# Reshaping a nanobody's interface with an antibiotic biosynthesis monooxygenase

The starting design is a nanobody that lays its CDR3 loop against an antibiotic biosynthesis monooxygenase from Pseudomonadota. All structures and binding outcomes here are computed predictions, not experimental measurements.

Target sequence: MSAALKRPRRPRHPETDPEGGTMLGIIATLTIKPGTNAAFEETMGKLAAAVRAGEPGNKLYALHKTDDANVYVMLERYDDQAALDAHRASPHFKDLGRKLGDYLAARPQVQVMQEV

Starting nanobody: QVQLVESGGGSVQAGGSLRLSCAASGRTSSIYATAWFRQAPGKERENVAVISRSGGSTYYAESVKGRFTISRDNAKNTVYLQMNSLKPEDTAVYYCAAPKEDLGGIYGWKFMDYWGQGTQVTVSS

A model of the two together, with the target as the first chain:
């Protein structure tokens, strides 16, 4: 009897799986200029709404507060690399993402992860 | 451990065109985006355009939208800035720049680590 795997997992090589059988997770840690919290949250809210309306390959796009009032975390999930690329190329991300960059006090810390 | 070298600058009359090149060498696989900046005499350096590693995501400053086109050739590790309909106010030193890590696309555009030496563009009336 062959050793049957319950469900074969697709290869998990981000640079070699461009058509994306693997879900991607993103943690983005965003440190903002003090006092810009309300404007930053409003702009991110518009971006999140546009992502939900226009990106079928996105499965999570949520801004979170942390214990530091000037530090936020974005949690994101995409069907594959093509979905992440589409997000970063979208008109709403180009417009609103550029504006979000104006609020940043430090470089974004971005971790792109592959689901197991 | 990335080196960026600009070329293609020069003098041109208003209405003319120039194409700038930014050649990358070293650990080029770590380049997640490439940007063009410019600095005119007495002014702060400003971002002109950005292109993602894949080439699918581009950004342009309002002052150059419709006139400038950023593009890339990954086989040559080179990013281009095609500048059309040039105006005297486009006169500046143009720099290419890149971050050393993924900054999440366009919102990290202010945080560049590698810079070229610059190439002069002069547009006369």
């Amino acid at each position: 009897m062959s050793a049957a795997l319950k469900r074969p997992r697709r290869p998990r090589h981000p640079e070699t799986d461009p058509e994306g059988g693997t879900m991607l997770g993103i943690i983005a840690t965003l440190t903002i200029k003090p006092g810009t919290n309300a404007a930053f949250e409003e702009t991110m809210g518009k971006l999140a709404a546009a992502v939900r309306a226009g990106e079928p390959g996105n499965k999570l796009y949520a801004l979170h507060k942390t214990d530091d009032a000037n530090v936020y975390v974005m949690l994101e999930r995409y069907d594959d690399q093509a979905a992440l690329d589409a997000h970063r190329a979208s008109p709403h991300f180009k417009d609103l993402g550029r504006k979000l960059g104006d609020y940043l006090a430090a470089r974004p810390q971005v971790q792109v992860m592959q689901e197991v | 451990q990335v080196q960026l070298v600009e070329s293609g600058g020069g003098s041109v009359q208003a209405g003319g065109s120039l194409r700038l090149s930014c050649a990358a060498s070293g650990r080029t696989s770590s380049i997640y985006a490439t940007a063009w900046f410019r600095q005119a005499p007495g002014k702060e350096r400003e971002n002109v355009a950005v292109i993602s590693r894949s080439g699918g995501s581009t950004y342009y400053a309002e002052s150059v939208k419709g006139r400038f086109t950023i593009s890339r050739d990954n086989a040559k590790n080179t990013v281009y800035l095609q500048m059309n309909s040039l105006k005297p106010e486009d006169t500046a030193v143009y720099y290419c720049a890149a971050p050393k890590e993924d900054l999440g696309g366009i919102y990290g555009w202010k945080f560049m680590d590698y810079w070229g030496q610059g190439t002069q563009v002069t547009v006369s009336s």

Residues are numbered sequentially along each chain, not by an antibody scheme, and all substitutions are in the binder.

The binder's I106 and Y107 pack against a target helix at F93 and G97, while its F111 lies along the target's L104, A106, R107 and P108. Binder E101 and D113 form salt bridges with target R107, and binder D102 with target R88. From CDR2, S57 rests on target A89 and Y59 on target R98. Each round is compared with the working design, the best so far.

## Round 1: S57Y/G104E/G108D

Q: What do a tyrosine and two acids do?

A: The variant is expected to be a weaker binder. It has no reliable pose, so its contacts are unknown. Both glycines only graze the target, and acids there may be costly beside nonpolar target residues such as F93 and P108. The starting design stays.

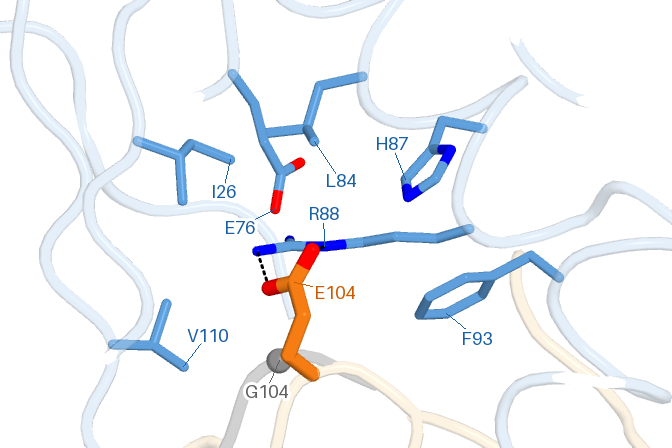
G104E near target E76, R88 and F93, with the old side chain gray, the new one orange and target residues blue. Only one of the repeated predictions is pictured each time, with dashes for its possible hydrogen bonds; the text goes by what most predictions agree on, which may be fewer bonds.

## Round 2: G104V/G105W/Y107Q

Q: How does G104V/G105W/Y107Q fare?

A: It brings a large predicted loss and cannot be placed with confidence. Binder Y107 packs against target L30, F93 and L100, a greasy surface that polar glutamine probably suits less well. Replacing both glycines may also constrain the loop.

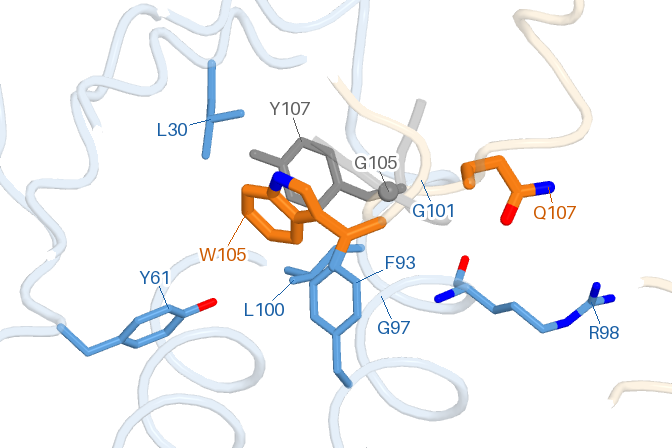
G105W and Y107Q near target L30, F93 and L100.

## Round 3: L103A/Y107F/F111L

Q: What if three side chains get smaller?

A: Expect a much weaker binder, with an uncertain pose. Binder L103 and F111 both lean on target P108, so trimming them plausibly removes packing. Y107F drops only a hydroxyl, and its share is unknown.

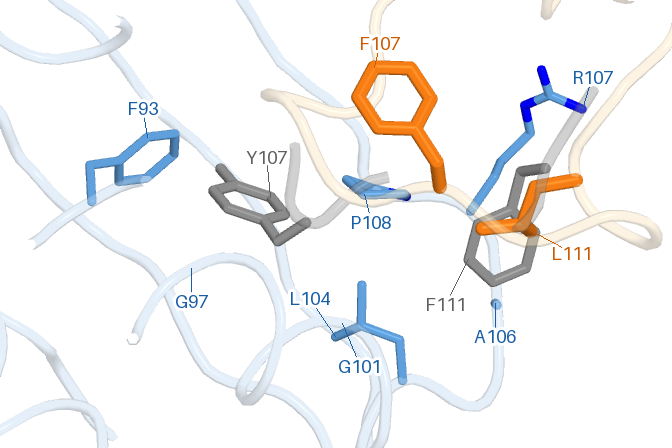
F111L and Y107F, overlaid on the earlier pose, near target F93, L104 and P108.

## Round 4: Y59R/E101V/F111Y

Q: What follows from Y59R/E101V/F111Y?

A: The predicted loss is large, and no dependable pose emerges. Valine cannot keep binder E101's salt bridge to target R107, and Y59R puts a positive charge where tyrosine hydrogen-bonded to target R98. Either could hurt.

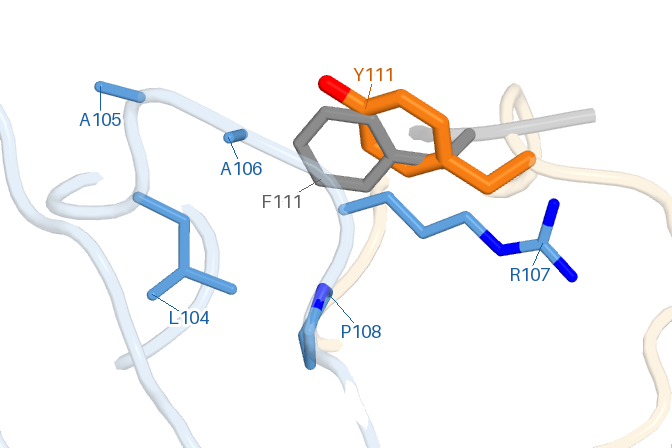
F111Y beside target L104, A106, R107 and P108.

## Round 5: Y59W/D102Y/F111Q

Q: How do two new aromatics and an amide perform?

A: This is expected to be a far weaker binder, its placement unresolved. D102Y removes the charge paired with target R88, and F111Q removes the ring lying against target P108. Both are plausible costs.

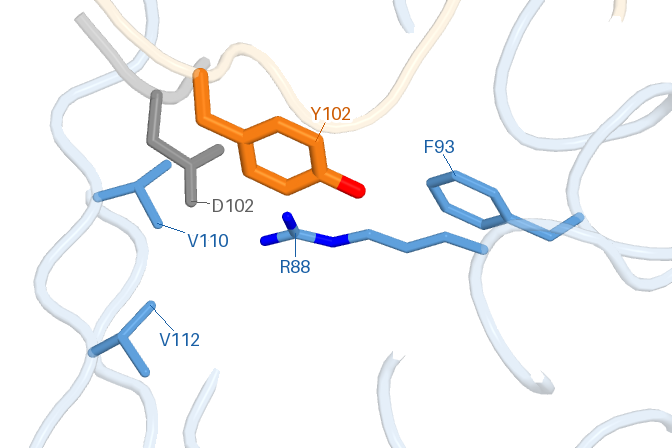
D102Y, overlaid on the earlier pose, near target R88, F93 and V110.

## Round 6: S57A/L103I/G104T

Q: What do these modest size changes bring?

A: They bring a large predicted loss, without a trustworthy pose. The old contacts, binder S57 on target A89 and binder L103 on target P108, do not explain it. Adjacent β-branched residues might restrict CDR3's backbone.

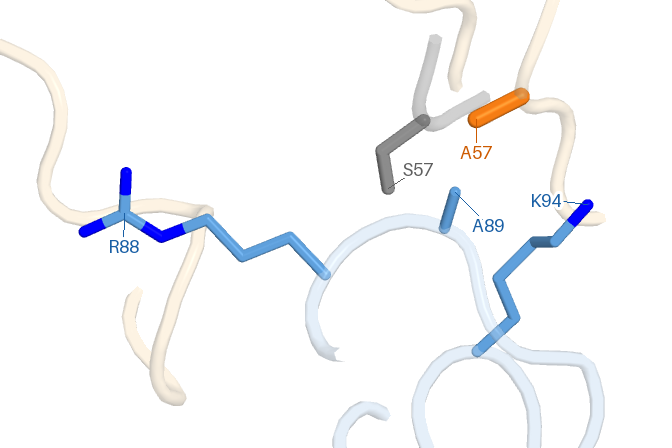
S57A near target R88, A89 and K94.

## Round 7: S57H/G105A/Y107F

Q: Where does S57H/G105A/Y107F land?

A: It is expected to be a much weaker binder, and its pose is unclear. Binder G105 only brushes target R88 and F93, but glycine may permit a turn that alanine resists. Histidine could also crowd target A89. The starting design remains the working design.

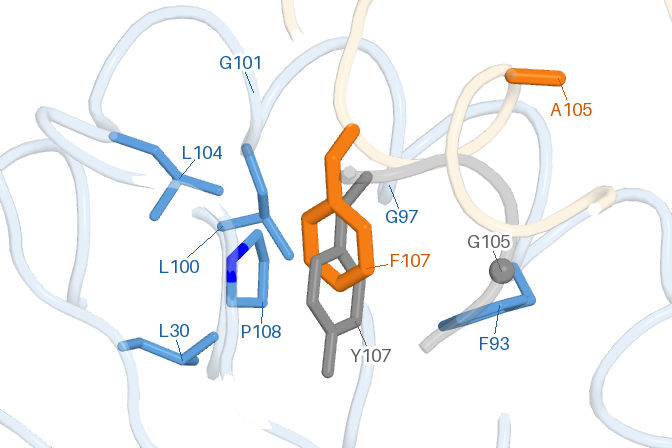
Y107F and G105A near target L30, F93 and L100.

## Round 8: P99L/K100R/G108V

Q: What is the effect of P99L/K100R/G108V?

A: The variant is expected to be a much stronger binder and becomes the working design, carrying all three substitutions forward. Direct contacts explain little. Binder L99 grazes target R107 as proline did, and binder R100 puts a like charge near that same arginine. Binder V108 skims target R98 and G101, where glycine skimmed P108.

The pose shifts, however. Target K94 gains a hydrogen bond with the backbone of binder Y60 and a salt bridge with binder E62. Binder Y59 stops packing on target R98, and binder L103 on target P108. Exchanging a proline and a glycine may reshape the loop and reseat the nanobody.

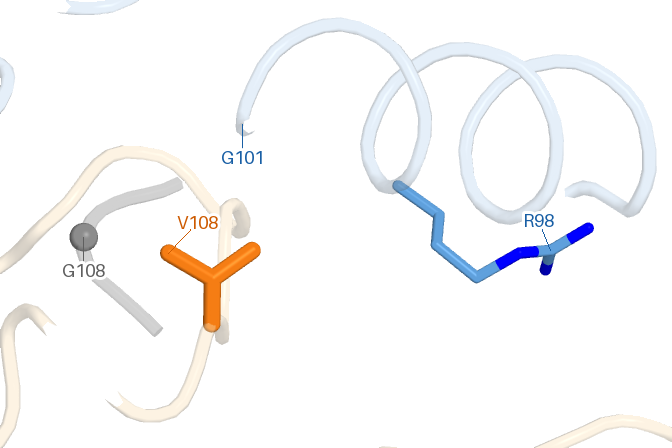
G108V near target R98 and G101, with the old binder overlaid on the new pose.

## Round 9: G104W/I106L/Y107F

Q: How does G104W/I106L/Y107F compare?

A: It gives a predicted gain, and all three substitutions join the working design. Where glycine hardly touched the target, binder W104 packs among target A28, L30, M44, M74, F93, L100, P108 and V110 and hydrogen-bonds to target E76. Tryptophan suits such a pocket, with a broad ring for the nonpolar walls and an NH for the acid. It is the likeliest source of the gain, though it is not tested alone.

Binder residue 106 moves from target L104 and P108 to F93 and G97. Binder residue 107 now has no steady contact as either tyrosine or phenylalanine. Binder L103 regains target P108, while binder E62 lets go of target K94.

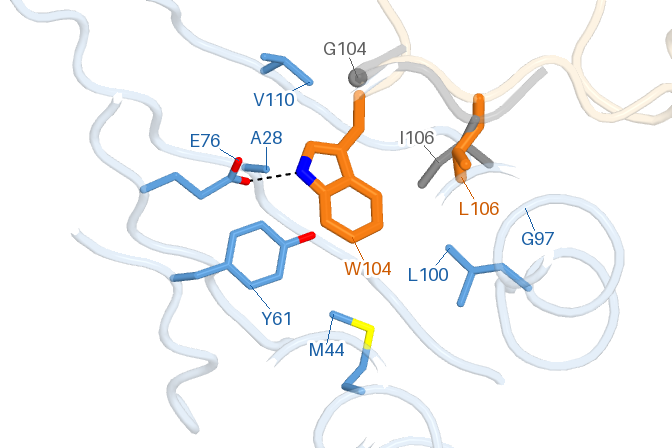
G104W and I106L near target A28, M44, E76 and G97.

## Round 10: Y59W/L103V/D113N

Q: What comes of Y59W/L103V/D113N?

A: A large loss is predicted. Neutral N113 in the binder only brushes target R107, and binder E101's salt bridge to it also disappears. Binder V103, shorter than leucine, loses target P108. Binder W59 keeps target K94 and trades R88 and A89 for R98 and a hydrogen bond to D95, apparently too little to compensate.

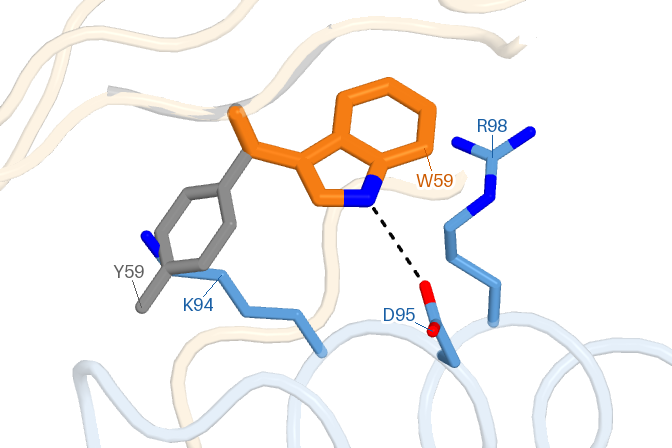
Y59W near target K94, D95 and R98, with the old binder overlaid on the new pose.

## Round 11: E101W/G105Y/K110V

Q: What if two charges and a glycine are replaced?

A: The result is expected to be a far weaker binder, with no settled pose. K110V removes a like charge near target K33, but also the side chain of a residue that hydrogen-bonds to target G101's backbone. E101W gives up a salt bridge to target R107, probably a further cost.

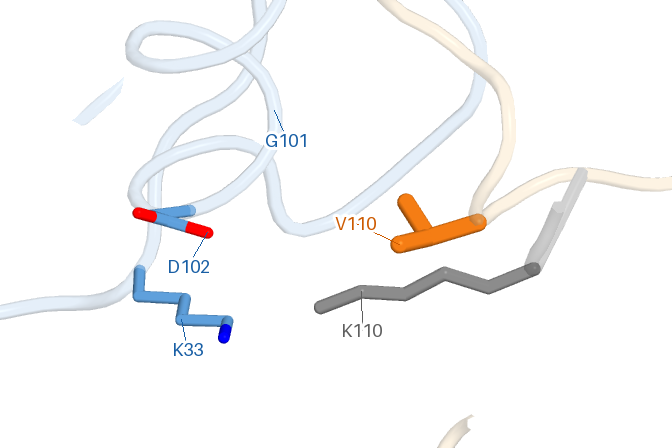
K110V near target K33, G101 and D102.

## Round 12: L103R/L106P/F111W

Q: How does L103R/L106P/F111W do?

A: It shows a large predicted loss and an unreliable pose. L103R places a positive charge where leucine packed on target R107. Proline may distort the loop beside target F93, and tryptophan may fit poorly into binder F111's seat.

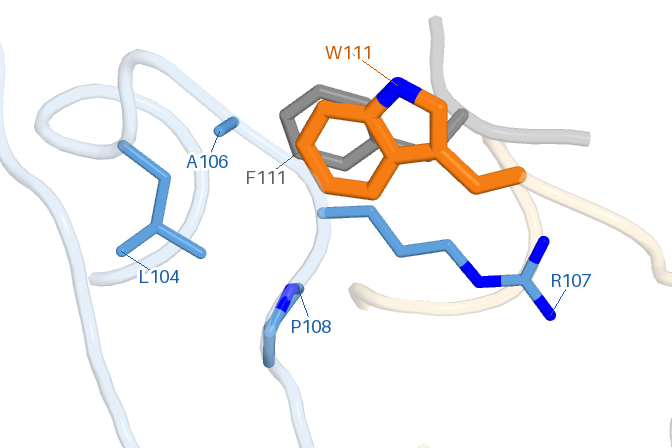
F111W beside target L104, A106, R107 and P108.

## Round 13: W104G/L106I/V108T

Q: What happens when two reversions accompany V108T?

A: The design is expected to be a much weaker binder. Binder G104 leaves the pocket unfilled, binder I106 only grazes target F93 and P108, and binder T108 makes no steady contact. The pose shifts, and binder K110 loses its hydrogen bond to target G101. The missing tryptophan is the likeliest cause.

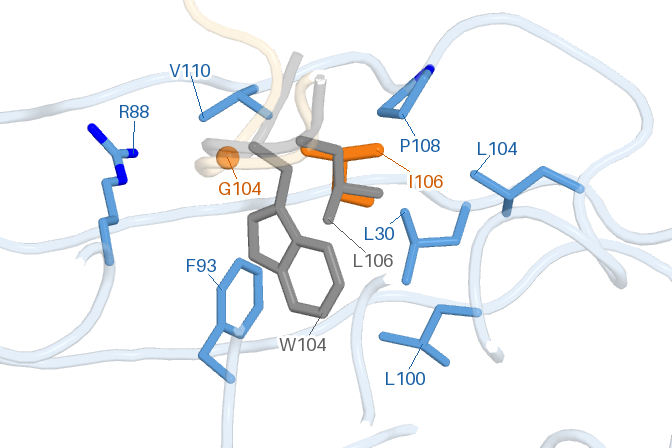
W104G and L106I near target L30, F93 and P108.

## Round 14: A33T/L103Q/W104L

Q: What does A33T/L103Q/W104L yield?

A: The predicted loss is large, with no confident placement. Leucine is smaller than tryptophan and its side chain cannot hydrogen-bond to target E76, so it probably suits the pocket less well. L103Q turns a packing residue polar, while binder A33, in CDR1, had no steady contact to lose.

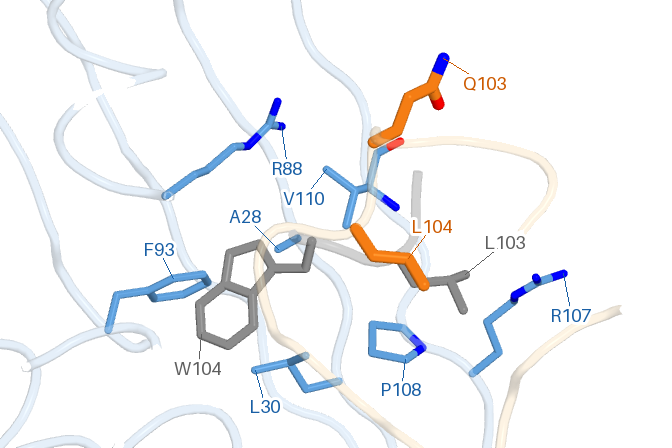
W104L and L103Q near target A28, L30, R107 and P108.

## Round 15: E101I/L103F/F111Y

Q: How do an isoleucine and two aromatics fare?

A: Expect a far weaker binder whose pose is undetermined. All three original residues touch target R107. Isoleucine cannot form a salt bridge, and the larger rings may crowd that stretch of the target.

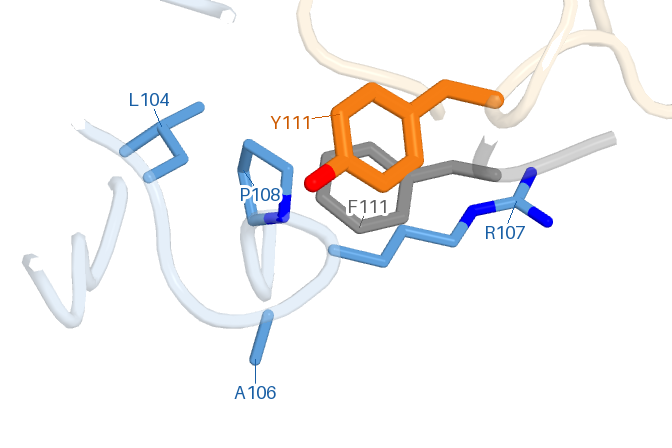
F111Y next to target L104, A106, R107 and P108.

## Round 16: L103P/W104G/L106I

Q: What if the two reversions come with a proline?

A: A large predicted loss follows, and the pose shifts. Binder P103 and G104 only skim the target around V110, though binder I106 packs on target F93. Binder Y59 loses target K94, and binder E101 its salt bridge to target R107. As in round 13, the emptied pocket is a likely contributor.

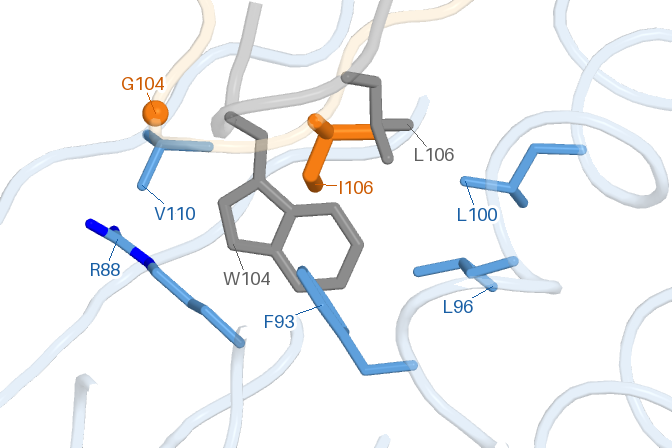
W104G and L106I near target R88, F93 and V110, with the old binder overlaid on the new pose.

## Round 17: L103W/L106F/D113E

Q: What if three side chains grow?

A: This is expected to be a much weaker binder, lacking a dependable pose. D113E keeps the charge that pairs with target R107 but lengthens its reach. The new rings may be too bulky for the leucines' places against target P108 and F93.

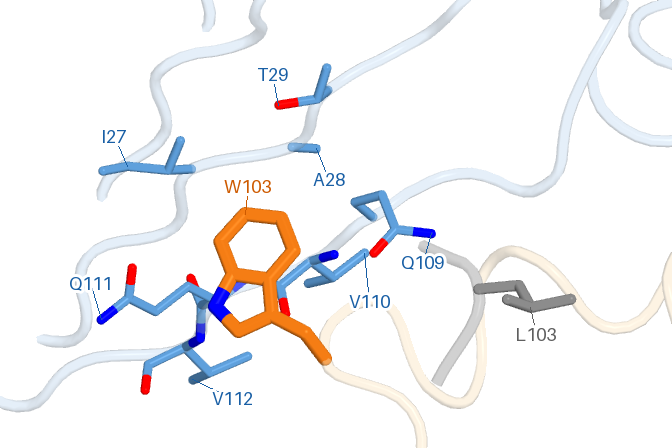
L103W, overlaid on the earlier pose, near target A28, Q109 and V110.

## The resulting design

The best design is that of round 9, carrying P99L/K100R/G104W/I106L/Y107F/G108V. It is expected to be a much stronger binder than the start, and its interface is modelled with confidence.

Final nanobody: QVQLVESGGGSVQAGGSLRLSCAASGRTSSIYATAWFRQAPGKERENVAVISRSGGSTYYAESVKGRFTISRDNAKNTVYLQMNSLKPEDTAVYYCAALREDLWGLFVWKFMDYWGQGTQVTVSS

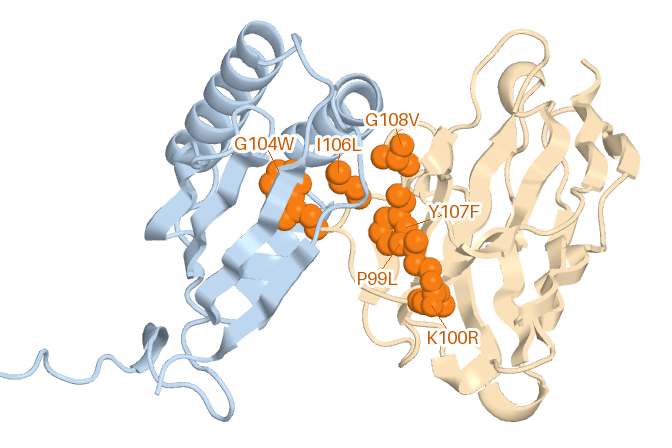
The whole final complex, target pale blue and binder pale orange, with side chains that differ from the start as orange spheres.

## What this target wants

Substitutions always come in groups here, so preferences at single positions are inferences. The predictions favor tryptophan at binder position 104, filling the nonpolar pocket and hydrogen-bonding to target E76. Around it they favor leucines at binder 103 and 106, against target P108 and F93, and phenylalanine at binder 111, along the target's L104 to P108 loop.

They also favor acids facing the target's arginines: binder E101 and D113 for R107, and binder D102 for R88. Binder Y59 covers target R88, A89 and K94, and binder K110 hydrogen-bonds to target G101's backbone. Binder L99, R100 and V108 are favored as a set, perhaps for loop shape.

The predictions argue against emptying the pocket, neutralizing those acids, or replacing binder L103, G105 or F111: every variant that does so is expected to be a weaker binder.